# Fitting a helical minibinder to the strand face of a DUF4871 protein

A helix lying across beta strands has to cover greasy side chains while accommodating the polar groups among them. This site on the DUF4871 domain-containing protein from Symbiobacterium thermophilum posed that problem, with methionine, proline and tyrosine beside lysine and histidine. All structures and effects on binding here were computed, not measured.

Target sequence: MISVRGLRPAIWSGLLILMLALLYPRSTRVQTAGAWETTGTFEVPAVAADGTAFSYTMRGHEGQFGFIDSPFVAGKTDKYMWHFWGNQEDFLYKTLEVTGVNRRGQRVPVLTTTLGGEHNGAVAHTPSMMSLPTPGLWRLEVRVDGNHLGDIVVEVLPAA

Starting binder: QKPLSDMSKKELKKEFRSEYKKNSSSLAKNPESAAAVEAVLAALDGDDGDISDEVLDALFRVPDTDQEPIVFELLRIVIELRKR

Co-folded model of the target and the binder:
């Protein structure tokens, strides 16, 4: 005779686990099978020195971090300004480290620098110069103060 | 040449002025480049020699469209100056 008592603990635990799984979004989806898809862009309002309003197009994760976007061309150095949102004490004067990883698993150091203060509505920022050596998809692994914040995937165009 | 990361603030200011002097004719051909670089020079002559975010942005936004990457080198020096 399968008693109601023997089934209640197992059913209760399974239902609780299922309810918790249903309530928690899959926040790690960003780091899974879609991880080699170029990371999207977002617009950030800015004001020029003469008072003219404009916006920057940034690549990254809106409300978290990103850089002022520019095309990446293999072997070419270009200008990118990094921006970080959140609690300033987590970013200000901390070390930003960016490592590039391509789909073949080649890893290159891209940037190591110190973050500055508020800019363009972000709590911390830094101008940077970055290059990636070969064409194709590259993942930029972003670390601040040794903590991995996330990744930005870019497409690197072939050199002319 | 000594790496920029090993230079003092005074040495970096001198390096910026030297690089500007070498390239001033080329920079003058583009009014946006000239204006952005002159704003940096004015900041370097100020009391603290601090380069504001607005002056940095003006230089950052200048396209480097010629065969000589003059703006990139000037920006590299400014980035090092702001770490001091």
């Amino acid at each position: 005779m399968i008693s109601v008592r023997g089934l209640r603990p197992a059913i209760w635990s399974g239902l609780l686990i299922l309810m918790l799984a249903l309530l928690y979004p899959r926040s790690t989806r960003v780091q899974t099978a879609g991880a080699w898809e170029t990371t999207g862009t977002f617009e950030v309002p800015a004001v020029a020195a003469d008072g003219t309003a404009f916006s920057y197009t940034m690549r990254g994760h809106e409300g978290q971090f990103g850089f002022i976007d520019s095309p990446f061309v293999a072997g070419k150095t270009d200008k990118y300004m990094w921006h970080f949102w959140g609690n300033q004490e987590d970013f200000l004067y901390k070390t930003l480290e960016v490592t590039g990883v391509n789909r073949r698993g080649q890893r290159v150091p891209v940037l190591t620098t110190t973050l500055g203060g508020e800019h363009n509505g972000a709590v911390a920022h830094t101008p940077s110069m970055m290059s990636l050596p070969t064409p194709g998809l590259w993942r930029l692994e972003v670390r601040v103060d040794g903590n991995h914040l996330g990744d930005i995937v870019v497409e690197v165009l072939p050199a002319a | 040449q000594k790496p920029l990361s090993d230079m003092s603030k005074k040495e970096l200011k001198k390096e910026f002025r030297s690089e500007y002097k070498k390239n001033s004719s080329s920079l003058a051909k583009n009014p946006e480049s000239a204006a952005a670089v002159e704003a940096v020079l004015a900041a370097l002559d100020g009391d603290d020699g601090d380069i504001s975010d607005e002056v940095l942005d003006a230089l950052f936004r200048v396209p480097d469209t010629d065969q000589e990457p003059i703006v990139f080198e000037l920006l590299r020096i400014v980035i090092e100056l702001r770490k001091r």

The 84-residue binder approached mainly through helices 3 and 4. Each candidate was built on, and compared with, the reference, meaning the best design so far.

## The surface around target M81 and P127

The first candidate carried F60W. In helix 3, F60 lay against target I68, K79, Y80 and M81 and hydrogen-bonded to K79 through the backbone. Predicted affinity moved upward, and this became the reference. Tryptophan kept those contacts and reached target P127, although binder V62 lost its backbone bond to target K79. The larger ring probably covered this largely nonpolar patch more completely.

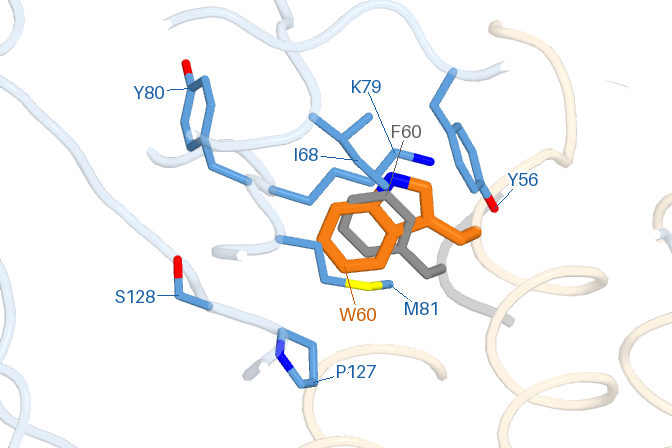
F60W beside target K79, Y80, M81 and P127, with the old side chain gray, the new one orange and target residues blue. Each close-up shows one of several predicted models, with close polar atoms joined by dashes; the description keeps to bonds found in a majority of the models.

Next came L56Y/I79F. L56 in helix 3 touched target M81 and P127, while I79 in helix 4 touched target P127 and M129. The pair made for a better predicted binder and was carried forward. The binder shifted: its Y56 met target M81, H119 and H125, hydrogen-bonding to H125, and its F79 covered target G116, H125, T126 and P127. Aromatic rings plausibly suited this histidine- and proline-lined surface, though neither substitution was tested alone.

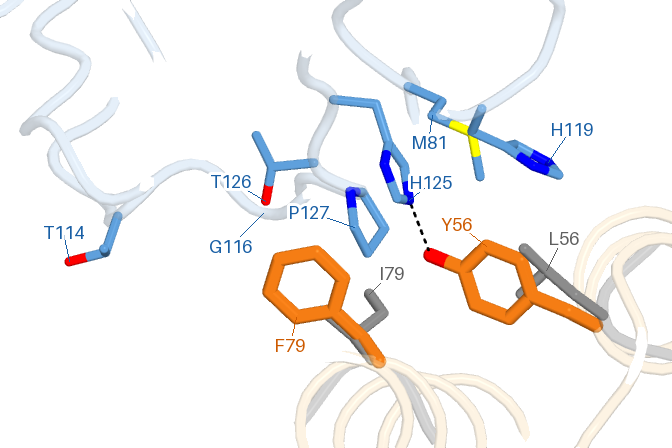
L56Y/I79F near target M81, H119, H125 and P127, with the old binder overlaid on the new position.

E54A/W60F/L75D altered E54, which touched target A49, the newly placed W60, and L75, which rested on target P127. This candidate was predicted to bind more weakly and was dropped. A54 kept its contact and D75 formed a salt bridge with target K79, but F60 did not reach target Y56 or I68. Lost nonpolar coverage may have outweighed the new charge pair.

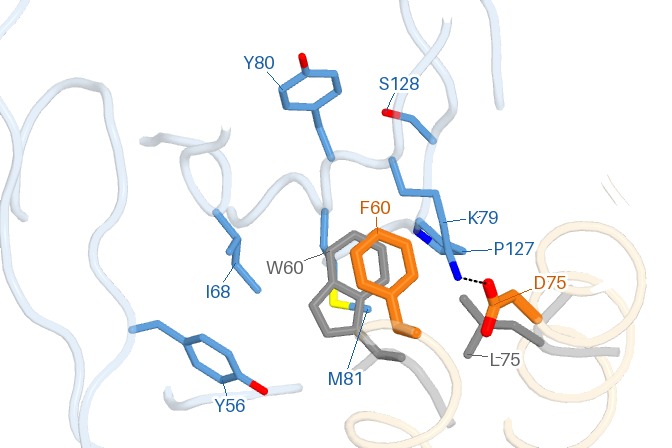
W60F and L75D near target I68, K79, M81 and P127.

L59W/W60Q/V62G replaced the tryptophan along with two neighbors that only grazed target K79. It was a large downgrade to predicted binding, and no reliable bound arrangement emerged. Losing the ring was a likely cause, but added bulk at 59 or a flexible glycine at 62 could also have contributed.

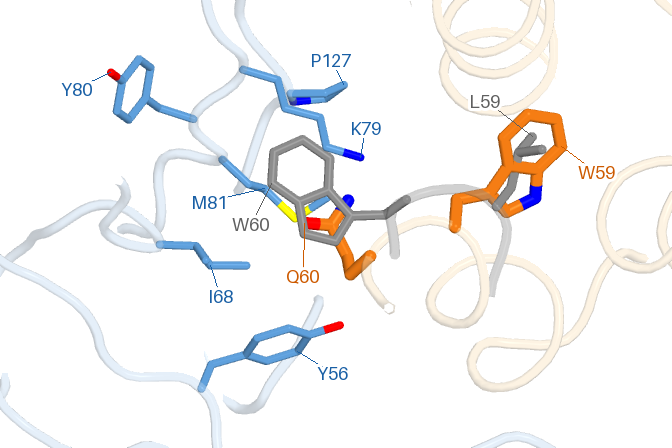
W60Q and L59W overlaid on the earlier complex, near target K79, Y80 and M81.

## The flank at target F54 and Y56

In L59V/R61E, the leucine had brushed target K79 and the arginine had lain along target F54 and Y56. Computed affinity scarcely moved, so the reference stayed. V59 remained marginal, while E61 hydrogen-bonded to target Y56 as binder D57 lost its own bond there. One polar partner apparently stood in for another.

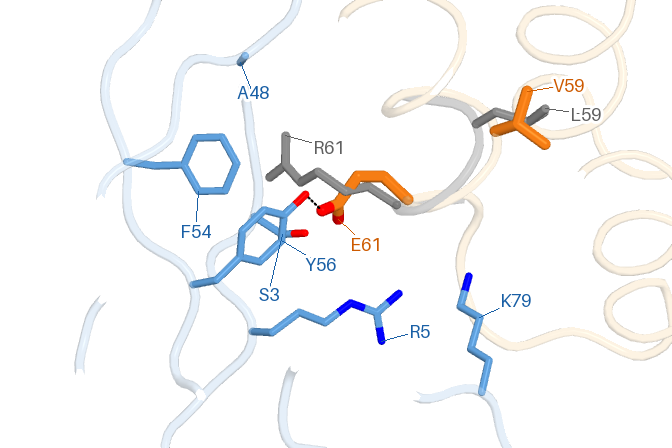
R61E/L59V near target F54, Y56 and K79.

D57S/R61M changed that arginine together with D57, which hydrogen-bonded to target Y56 and H119. The result was an essentially unchanged binder in the prediction, and it was not kept. S57 only skimmed target H119, M61 touched target F54, and binder D53 picked up a hydrogen bond to target H119. These polar contacts seemed replaceable.

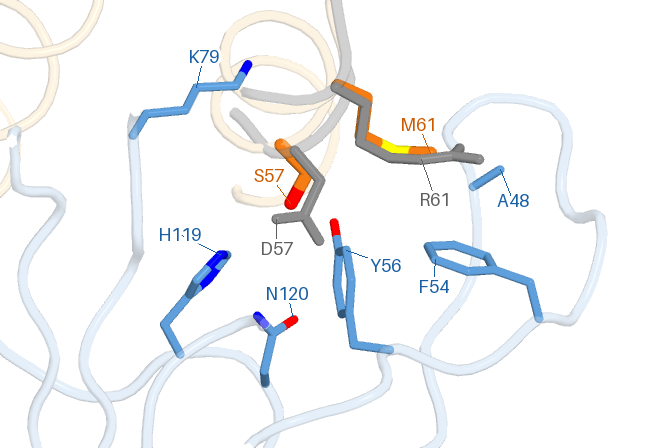
D57S/R61M near target F54, Y56 and H119.

## Contacts from helices 3 and 4

E54D/L75K shortened the acid beside target A49 and put a charge in place of the leucine on target P127. This candidate was predicted to bind far more weakly, and could not be placed with confidence. Lysine may have both spoiled nonpolar packing and repelled target K79. That would fit the earlier loss with L75D, though neither candidate isolated position 75.

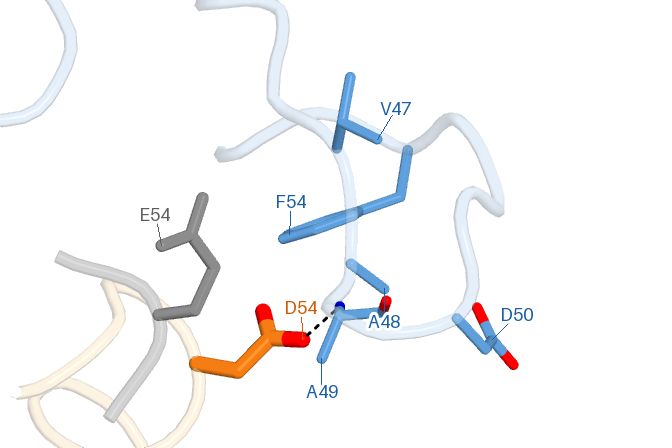
E54D near target V47, A48 and A49.

Y56N replaced the binder tyrosine that contacted target M81, H119 and H125. It was a severe downgrade to predicted binding and left no dependable model of the complex. Asparagine can hydrogen-bond, but is short and polar. Since leucine had also supported a complex here, nonpolar bulk was probably the essential thing lost.

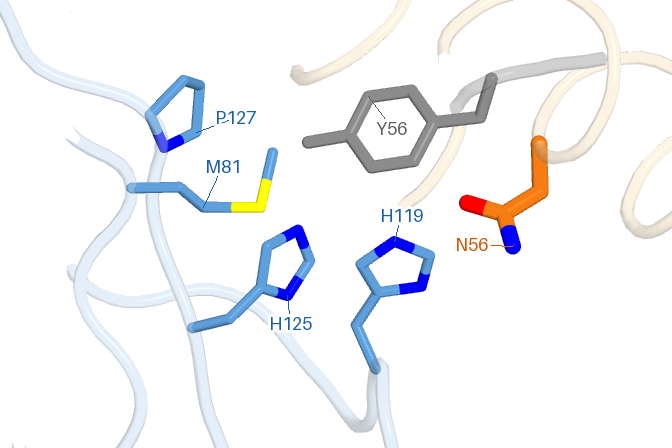
Y56N overlaid on the earlier complex, near target M81, H119, H125 and P127.

N30S/A58D/R76M changed a loop residue and one position in each contacting helix, none of which steadily touched the target in the reference. Predicted affinity rose, making this the new reference. D58 hydrogen-bonded to the backbone of target A49, M76 settled on target P127, and S30 stayed uninvolved. Binder E54 also reached target V47, and binder E68 paired with target K79. The wider footprint probably helped, but no single substitution could be credited.

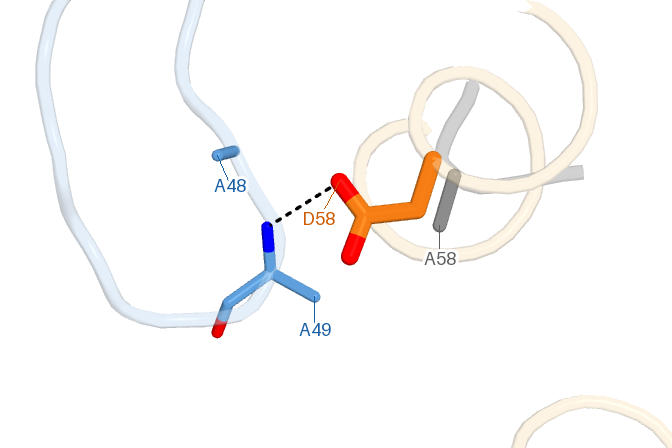
A58D beside target A48 and A49.

## The rim and outer surface

E54A/T65E trimmed the glutamate lying on target V47, A48 and A49 and changed a loop threonine with no regular partner. It made for a binder predicted to be about equal, and was set aside. A54 lost target V47. E65 formed a salt bridge with target K76, but the bridges from binder D64 to target K76 and binder E68 to target K79 disappeared, suggesting an exchange with little net benefit.

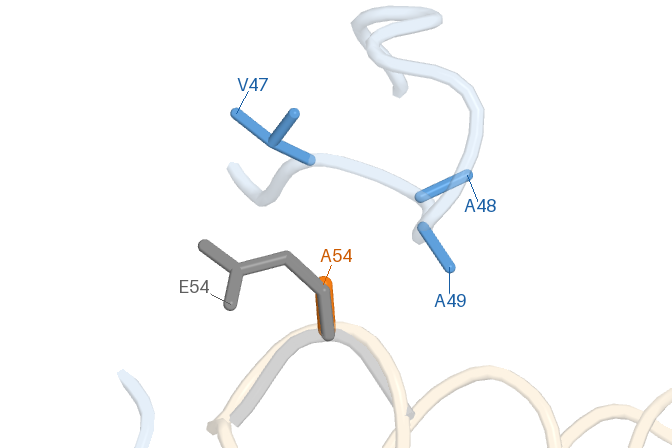
E54A near target V47, A48 and A49.

D50K/V71L involved a loop and a helix 4 position, both without steady target contacts. The candidate was expected to bind about as strongly as before, and the reference stood. Neither new residue engaged the target, which probably explained the indifference.

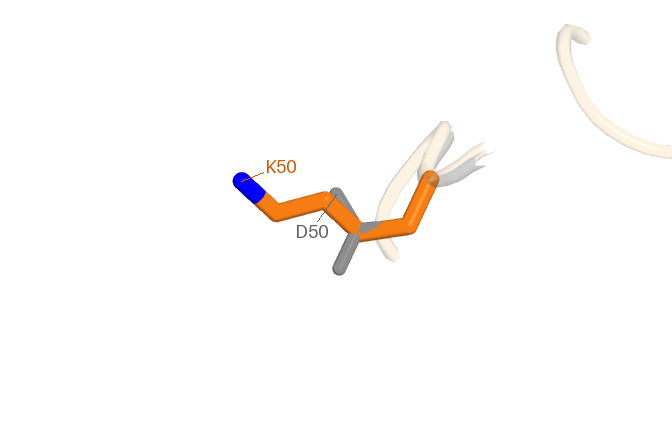
D50K, with no target residue close enough to be drawn.

E54A/E68K combined the same trimming with a charge reversal at E68, which paired with target K79 but sat near the acidic target D78. The pair was neutral for predicted binding and was not retained. K68 bridged to target D78 instead and still touched target K79. With opposite charges side by side, either sign could apparently find a partner.

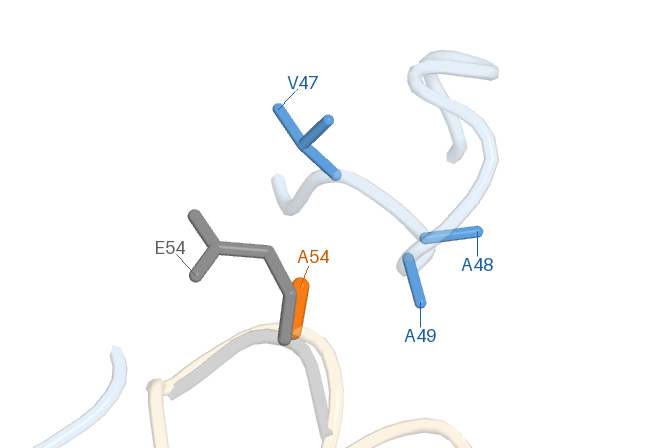
E54A beside target V47, A48 and A49.

D53A/E54A/T65E added removal of the aspartate resting on target H119 to the earlier rim and loop pair. Predicted affinity held roughly level, and the reference remained. A53 hardly reached target H119, A54 kept only target A49, and E65 again took over target K76. The acids at 53 and 54 seemed to contribute little.

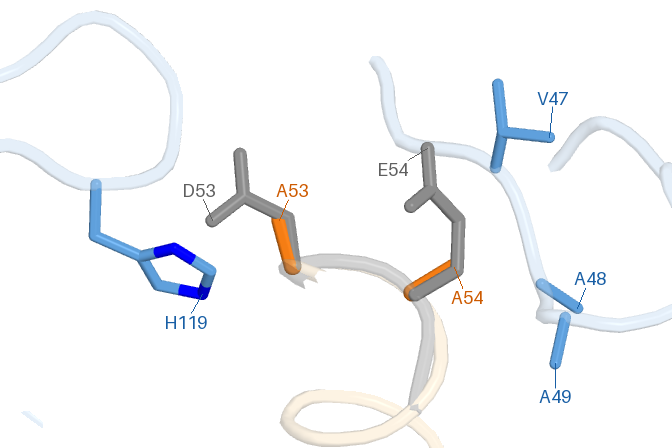
D53A and E54A near target V47, A48, A49 and H119.

V55I/M76E changed a valine at the edge of target A49 and the methionine on target P127. The modelled binder was about as good as before and was not adopted. I55 stayed peripheral and E76 made no steady contact, which argued against methionine alone explaining the gain from N30S/A58D/R76M.

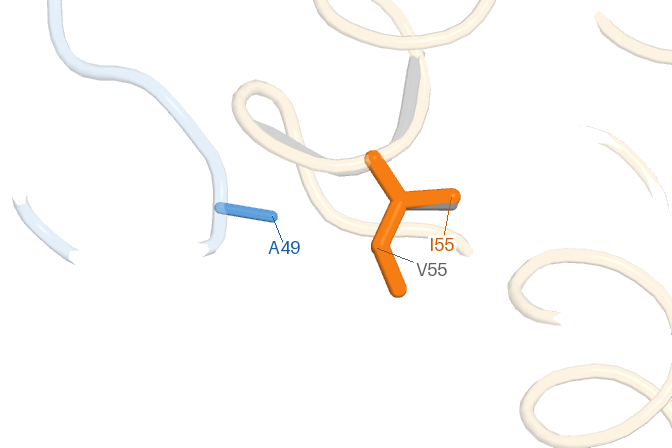
V55I beside target A49.

D53A/E54A/K83Q removed the acids facing target H119 and V47–A49, plus the helix 4 lysine touching target Y93. Binding was predicted to be much as before, so the reference was kept. Q83 touched target G116 and hydrogen-bonded to the backbone of target G117, while the alanines made fewer contacts and binder E68 left target K79. Small gains and losses may have cancelled.

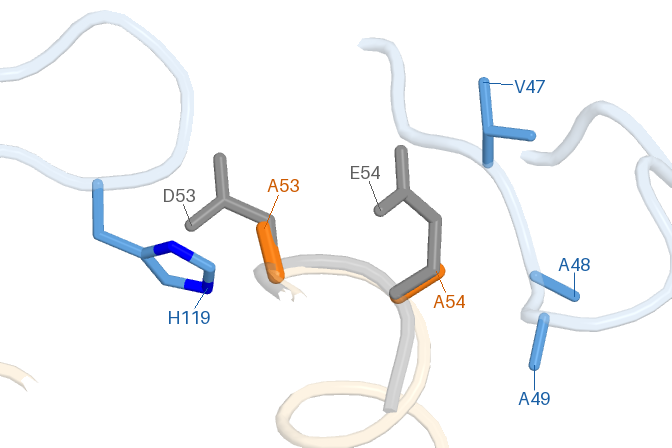
The D53A and E54A substitutions beside target V47, A48, A49 and H119.

K83Q alone replaced that lysine on target Y93. It too was a neutral substitution for predicted binding and was not kept. Glutamine made the same contacts with target G116 and G117, and a hydrogen bond near the helix end may simply have gained little over one to water.

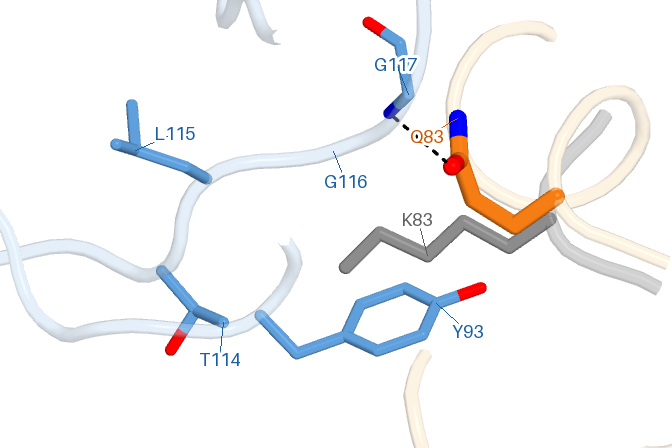
K83Q near target Y93, G116 and G117.

## What this target favors

The best design combined N30S/L56Y/A58D/F60W/R76M/I79F. It was predicted to bind far better than the start, with a confidently modelled interface.

Final binder: QKPLSDMSKKELKKEFRSEYKKNSSSLAKSPESAAAVEAVLAALDGDDGDISDEVYDDLWRVPDTDQEPIVFELLMIVFELRKR

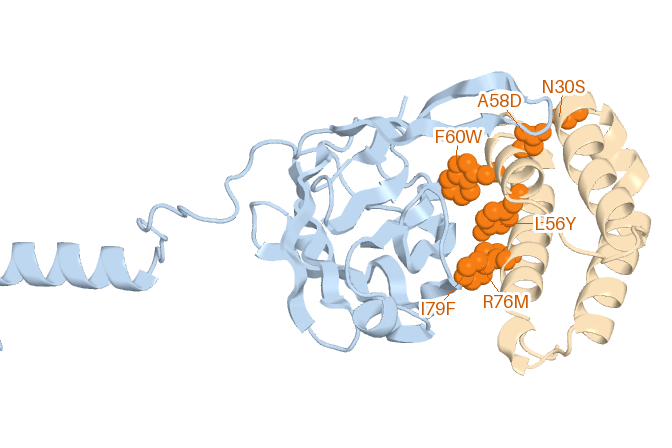
The final complex, with the target pale blue, the binder pale orange and side chains that differ from the start as orange spheres.

The predictions favored large, mostly nonpolar side chains over target M81, P127 and the adjoining histidines. The clearest evidence was for tryptophan at binder position 60 and for keeping bulk at 56, where tyrosine also hydrogen-bonded to target H125. Phenylalanine at 79, leucine at 75 and aspartate at 58, bonded to the target A49 backbone, belonged to the preferred design, but were only tested in combinations. Binder F72, spanning target K79 and P127–M129, was never varied.

Binder positions 53, 57, 61, 65, 68, 76 and 83 tolerated changes, as did alanine at 54, and rearranging rim salt bridges brought no predicted gain. The predictions argued against a small polar residue at 56 and, less directly, against a polar replacement at 60 or either charge at 75.